# Nanobody variants against the phosphohistidine phosphatase SixA

The target is the phosphohistidine phosphatase SixA from Gammaproteobacteria.

Target sequence: MQILILRHGEADPYARPDCQRRLTGRGILETEAILSRQLPSLQSVTQIWASPYVRAQETARLVQKILPGIEVQTTDLLVPEANPQRLANAIEAAEMDSVLLVSHQPLVGVFLDWLAGLEPGSHRLGTSALACVETEVIAADCGHLQWVDQP

Starting nanobody, numbered sequentially along the chain: EVQLVESGGGLVQAGGSLRLFCAASGFTFDDYAMAWLRQAPGKRREWVAYIKNEENIFYADSVRDRFTISRDNAKNTVSLQMNSLKPEDTAIYFCAAAPLGFYVDLRDPDSYWHWGQGTQVTVSS

Predicted complex (target, then binder):
């Protein structure tokens, strides 16, 4: 199974409430560049799951532009403070070959480190960062980090 | 492997009652909304009731006040108590599961990830 982890693009730090912060022009361009570079790896994606926060939804929309026909599923399992074990359980139960997750720190870092057996806090995924993990089982230390790409 | 297994269907006279059961396995039951849907002969599958938890229970208008959905998270079961049954309640009844936390319309059959095989309910006049 392939799990792609995308942190939303750069967003306006001053908008309120936090969940309504929109992508900046730079955030859009950086995300588009990452998606263009990794397009070959994205071809196998069958589902896009995204946080309900505006910046994650806008980021997922950029993914849809290069993967037409893939529906975005909005879930609270991808909000910044979500429980990574609930996310893992949902991914396992969905019985799919490839999923792209559009989410935030701290969740993306915690989930990546947990899945791939990395030292907690060892990866700081910046905005627009994209990580690829391959695993047979959605459990602690069972994933293999294939690559990380950032602006 | 995810499995949903329905039971308790049968033949009942109009005005009678039945209780349906669904046993779930292969997933974390507490993380799912559970539902009953039904399909009458020649009709599309339609939503009957769903339950997220004790405070989030919803019914189709046609069954409101006659049917009661409940779940037992300790036993991984969901049930449907059907009272005051009418001939138009005749259908195959399906147990279904959708993960909590997804922004979907749980009245839409397409929102459900896992389905049982169904159990026949026949209400005679």
């Amino acid at each position: 199974m392939q799990i792609l982890i995308l942190r939303h693009g750069e967003a306006d730090p001053y908008a309120r409430p936090d969940c309504q912060r929109r992508l900046t022009g730079r955030g859009i361009l950086e995300t588009e560049a990452i998606l263009s570079r990794q397009l070959p790896s994205l071809q196998s994606v069958t589902q896009i799951w995204a946080s309900p926060y505006v910046r994650a939804q806008e980021t997922a929309r950029l993914v849809q532009k290069i993967l037409p026909g893939i529906e975005v599923q909005t879930t609270d399992l991808l909000v910044p403070e979500a429980n990574p074990q609930r996310l893992a359980n949902a991914i396992e139960a969905a019985e799919m070959d490839s999923v792209l997750l559009v989410s935030h720190q701290p969740l993306v870092g915690v989930f990546l480190d947990w899945l791939a057996g990395l030292e907690p806090g060892s990866h700081r995924l910046g905005t627009s960062a994209l990580a690829c993990v391959e695993t047979e089982v959605i459990a602690a230390d069972c994933g293999h980090l294939q690559w990380v790409d950032q602006p | 492997e995810v499995q949903l297994v329905e039971s308790g269907g049968g033949l009942v006279q109009a005005g009678g009652s039945l209780r349906l059961f669904c046993a779930a396995s292969g997933f974390t039951f507490d993380d799912y909304a559970m539902a009953w849907l039904r399909q009458a002969p020649g009709k599309r599958r339609e939503w009957v009731a769903y339950i997220k938890n004790e405070e989030n229970i919803f019914y189709a208008d046609s069954v409101r006040d006659r049917f009661t959905i409940s779940r037992d998270n300790a036993k991984n079961t969901v049930s449907l108590q059907m009272n005051s049954l009418k001939p138009e309640d005749t259908a195959i009844y399906f147990c279904a599961a959708a993960p909590l936390g997804f922004y979907v319309d749980l009245r839409d059959p397409d929102s459900y990830w896992h389905w049982g095989q169904g159990t026949q309910v026949t209400v005679s006049s």

All structures and binding effects described here are computed, and none has been measured experimentally.

## 1. W113L

W113L, in the binder's CDR3, scores far below the starting design, which serves as the first reference. Trp113 rests against Trp49 and Ala94 of the target, whereas the leucine variant cannot be placed on SixA with confidence. Leucine is still hydrophobic, so the loss suggests that this site needs the broad, flat surface of the indole ring.

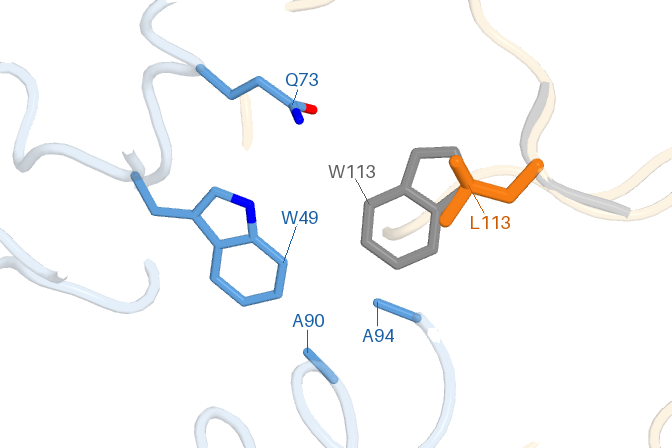
W113L laid onto the reference pose near target Trp49, Gln73, Ala90 and Ala94, with the old side chain gray, the new one orange and target residues blue. In every panel, a dashed line is a polar contact in that particular model; only those that persist from model to model count as bonds in the text.

## 2. D31E

With D31E in CDR1, the modelled interface improves. Asp31 forms a salt bridge with target Arg86, while Glu31 lies against target Asn89 and hydrogen-bonds to it. The charge is unchanged, so the benefit probably comes from the extra methylene, which lets the carboxylate reach another partner on this helix. This variant becomes the reference.

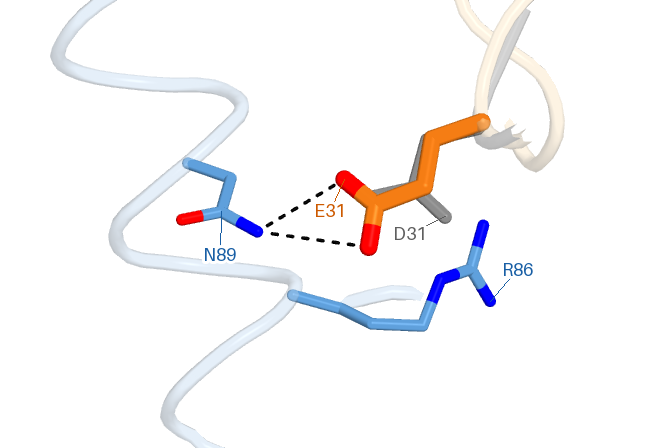
D31E with target Arg86 and Asn89.

## 3. F102V

F102V in CDR3 makes predicted affinity fall sharply. The binder's Phe102 sits among target Trp49, Gln73, Thr75 and Leu77, a patch where strand and loop residues meet. With valine there is no reliable pose. Its short, branched side chain probably cannot span the space that the phenyl ring fills, and Phe102 stays.

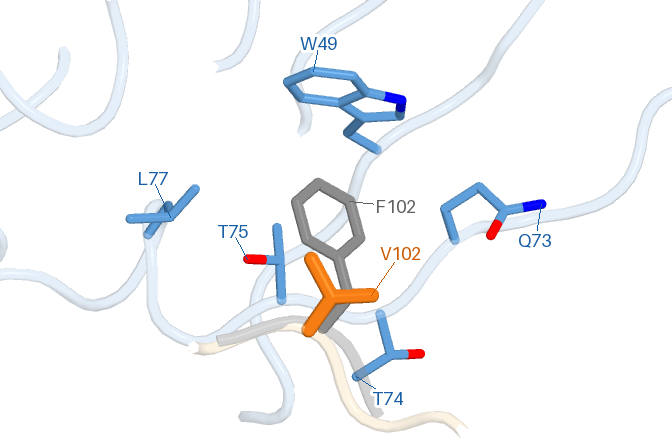
F102V overlaid on the reference pose, with target Trp49, Gln73, Thr74, Thr75 and Leu77.

## 4. Y103N

The CDR3 substitution Y103N leaves the modelled interaction much weaker. Tyr103 lies along target Pro52, Thr74, Thr75 and Asp76, with a hydrogen bond to Asp76 and a backbone-to-backbone hydrogen bond with Thr74. The asparagine variant has no dependable placement. An amide can make hydrogen bonds, but it offers little of the ring's packing surface, which may explain the loss.

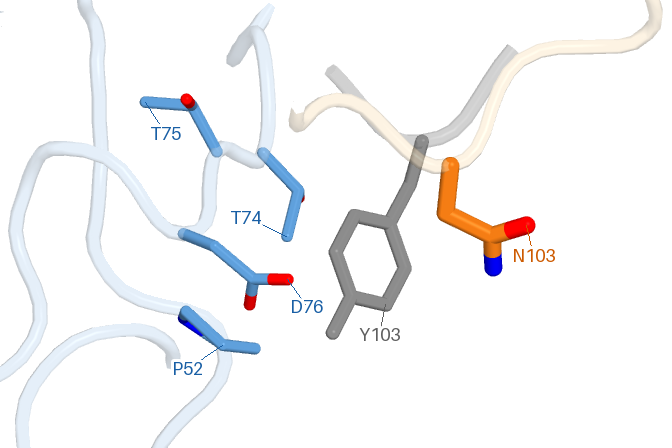
Y103N placed on the reference pose beside target Pro52, Thr74, Thr75 and Asp76.

## 5. W113L

W113L, now made in the design carrying Glu31, again scores far below the reference. Tryptophan still contacts target Trp49 and Ala94 in this background, and leucine again leaves the complex uncertain. The gain in CDR1 does not appear to make up for a smaller side chain at this CDR3 position.

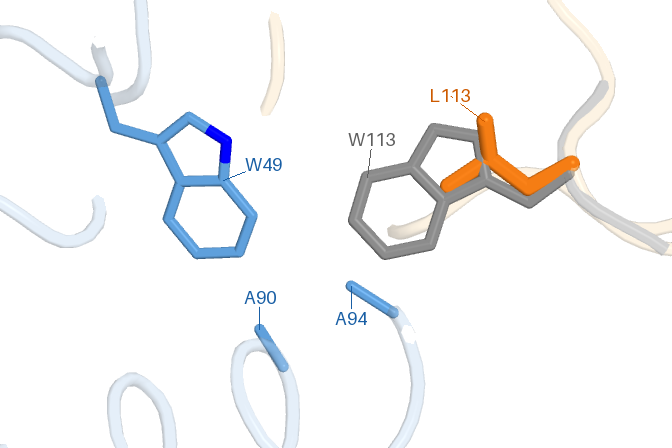
W113L superimposed on the reference pose, with target Trp49, Ala90 and Ala94.

## 6. Y103S

With Y103S, the modelled interface deteriorates severely. Serine keeps a hydroxyl but drops the ring that covers target Pro52 and the stretch from Thr74 to Asp76, and no trustworthy pose emerges. A hydroxyl held so close to the backbone presumably replaces neither the reach nor the packing of tyrosine.

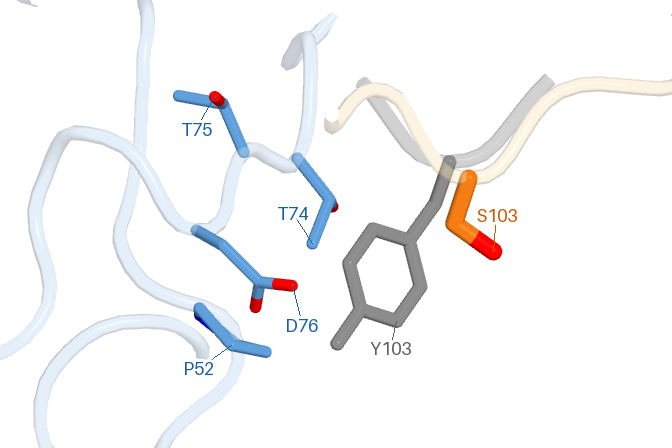
Y103S laid onto the reference pose, with target Pro52, Thr74, Thr75 and Asp76.

## 7. G101Y

G101Y in CDR3 brings a steep fall in predicted affinity. Gly101 binds through its backbone, which hydrogen-bonds to target Thr75 and to the backbone of Asp76. The tyrosine variant has no well-defined binding mode. Glycine allows a close approach and backbone angles that other residues disfavor, and a bulky side chain could interfere with either.

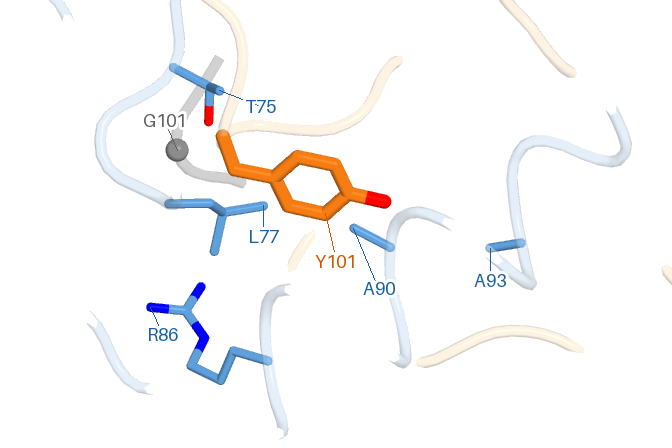
G101Y with target Thr75, Leu77, Arg86, Ala90 and Ala93.

## 8. F102M

The F102M variant scores far below the reference. Methionine is hydrophobic and closer to phenylalanine in size than valine is, yet it gives no convincing arrangement to replace the ring's contacts with target Trp49, Gln73, Thr75 and Leu77. Together with F102V, this suggests that the patch prefers a rigid aromatic shape, perhaps because it includes a tryptophan.

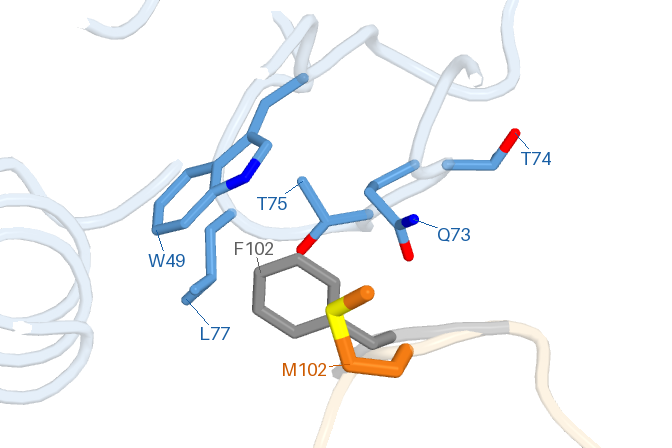
F102M overlaid on the reference pose near target Trp49, Gln73, Thr74, Thr75 and Leu77.

## 9. Y103R

After Y103R, the modelled interaction gets much weaker. Arginine could in principle pair with target Asp76, the hydrogen-bond partner of Tyr103, but the variant's position on SixA is unresolved. A complementary charge on a flexible chain seems a poor exchange for a ring lying against target Pro52 and Thr74 to Asp76.

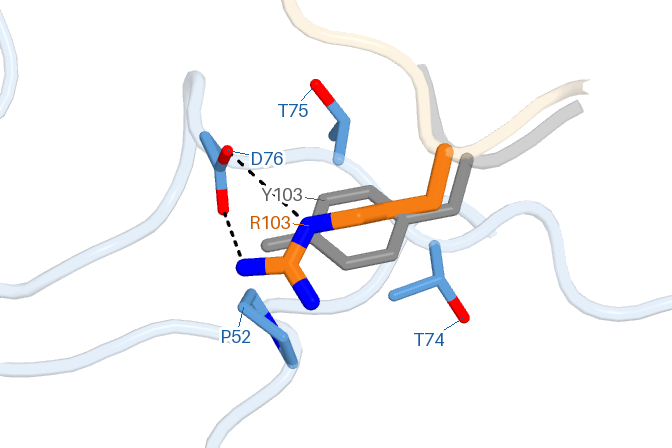
Y103R with target Pro52, Thr74, Thr75 and Asp76.

## 10. H114G

H114G, late in CDR3, causes the modelled interface to deteriorate greatly. In the reference, His114 hydrogen-bonds to the backbone of target Ala93, and with glycine the complex is no longer predicted with confidence. Glycine removes the side chain and may also loosen the loop next to the binder's Trp113. This variant cannot separate those effects.

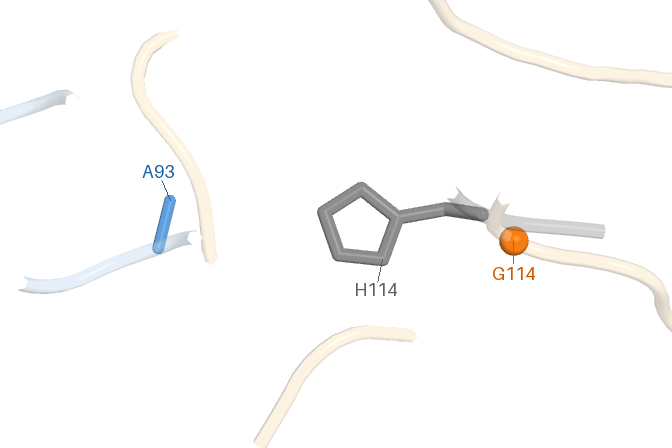
H114G placed on the reference pose beside target Ala93.

## 11. W113S

With W113S, predicted affinity falls a long way. A small polar side chain replaces the indole that meets target Trp49 and Ala94, and the variant finds no reliable placement. Serine and leucine differ in polarity but both lack a large ring, which supports the idea that size and shape matter here.

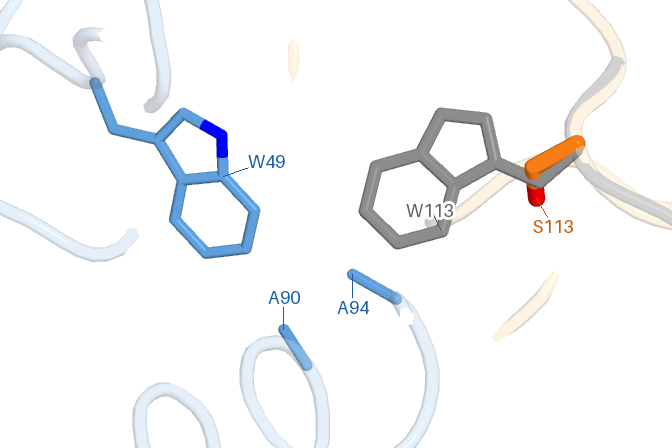
W113S superimposed on the reference pose, with target Trp49, Ala90 and Ala94.

## 12. D110S

D110S in CDR3 scores above the reference. Neither Asp110 nor Ser110 touches the target consistently, so the contacts do not explain the gain. An indirect effect on loop conformation or overall charge is possible but untested. Ser110 is carried forward alongside Glu31 in the new reference.

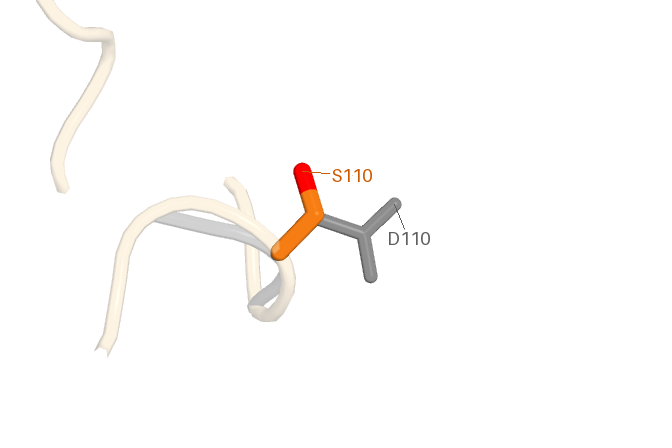
D110S, with no target residue close enough to be drawn.

## 13. Y32D

Y32D in CDR1 makes the modelled interaction far weaker. Tyr32 only grazes Ala90 and Ala93 on the target helix, yet the aspartate variant has no credible pose. Alanine methyl groups offer a carboxylate nothing in return for the water it would shed, so charge may be costly here. The ring may also help to support the binder's own loops.

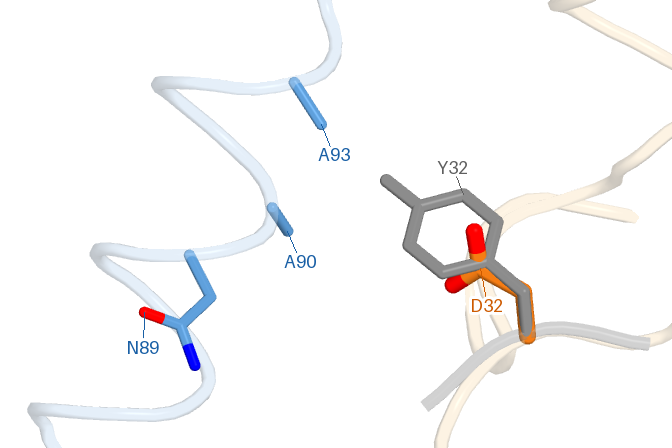
Y32D laid onto the reference pose near target Asn89, Ala90 and Ala93.

## 14. Y103K

The Y103K variant scores far below the reference. Tyrosine's packing along target Pro52 and Thr74 to Asp76 gives way to an uncertain complex, as it does with arginine. Short polar and long cationic replacements all fare badly, which points to the aromatic ring as the likely missing feature. The separate value of the tyrosine hydroxyl remains unknown.

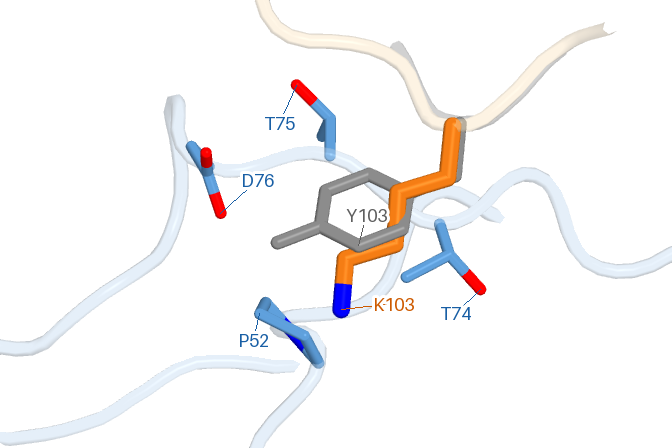
Y103K overlaid on the reference pose, with target Pro52, Thr74, Thr75 and Asp76.

## 15. Y32F

With Y32F, predicted affinity rises sharply. Where Tyr32 just brushes target Ala90 and Ala93, Phe32 settles against Ala93. New packing also appears in CDR3, between Trp113 and target Ala93 and between His114 and target Glu95. The substitution removes only a hydroxyl, which plausibly lets the ring sit more comfortably on this nonpolar surface and draws CDR3 closer. That reading also fits the loss with aspartate. Phe32 joins Glu31 and Ser110 in the reference.

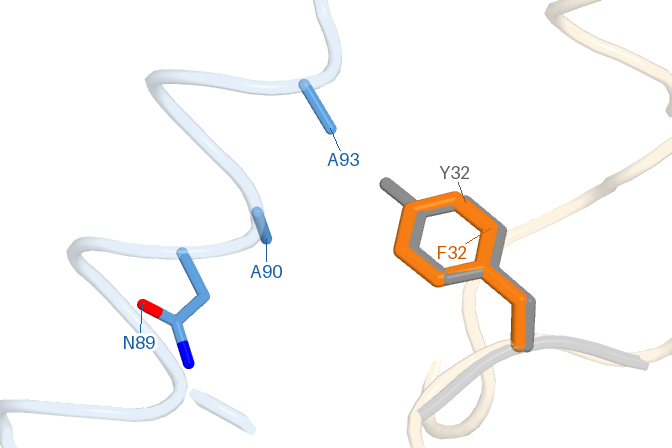
Y32F with target Asn89, Ala90 and Ala93.

## 16. D30E

D30E in CDR1 leaves the modelled interaction essentially unchanged. Neither Asp30 nor Glu30 keeps a stable contact with SixA. The same lengthening helps at position 31, but here the carboxylate apparently has no partner to reach. The reference keeps Asp30.

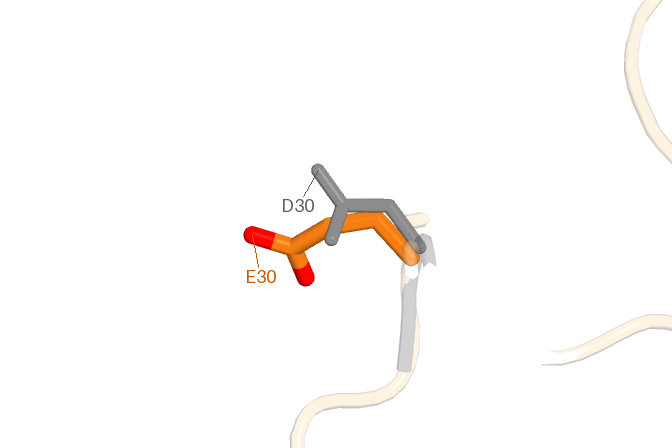
D30E, with no target residue near enough to be shown.

## The final design

The best design is variant 15, which combines D31E, D110S and Y32F. It scores far above the start, and its interface is predicted with confidence.

Final sequence: EVQLVESGGGLVQAGGSLRLFCAASGFTFDEFAMAWLRQAPGKRREWVAYIKNEENIFYADSVRDRFTISRDNAKNTVSLQMNSLKPEDTAIYFCAAAPLGFYVDLRDPSSYWHWGQGTQVTVSS

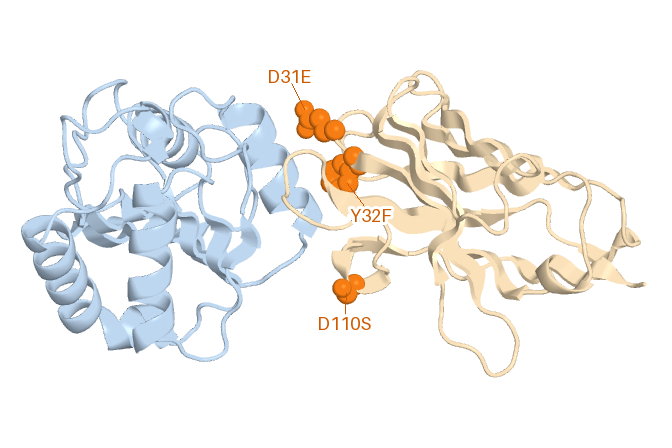
The whole final complex, with SixA pale blue, the nanobody pale orange and the side chains changed by D31E, Y32F and D110S as orange spheres.

## What SixA wants from a binder

The predictions favor an aromatic CDR3 that lies close to the target backbone. The binder's Gly101 and Tyr103 make backbone hydrogen bonds along target Thr74 to Asp76, and the tyrosine also covers Pro52. Phe102 fills the patch formed by target Trp49, Gln73, Thr75 and Leu77, while Trp113 bridges target Trp49 and the helical residues Ala93 and Ala94. Beside it, His114 hydrogen-bonds to the backbone of target Ala93 and leans on Glu95.

Along the target helix, the predictions favor a nonpolar ring at binder position 32, facing Ala93, and glutamate over aspartate at position 31. In the final design, Glu31 lies against target Arg86 and Asn89 and hydrogen-bonds to the latter. The binder's Thr28 also hydrogen-bonds to Asn89, and framework Val2 engages target Glu95, though no variant tests either. Away from steady contact, serine is preferred to aspartate at binder position 110, and either acidic residue serves at position 30.

The changes to avoid in the binder, according to these predictions, are aliphatic or polar replacements for the rings at positions 102, 103 and 113, including a positive charge at 103 despite the nearby target Asp76. A bulky residue at 101, glycine at 114 and a negative charge at 32 are also strongly disfavored.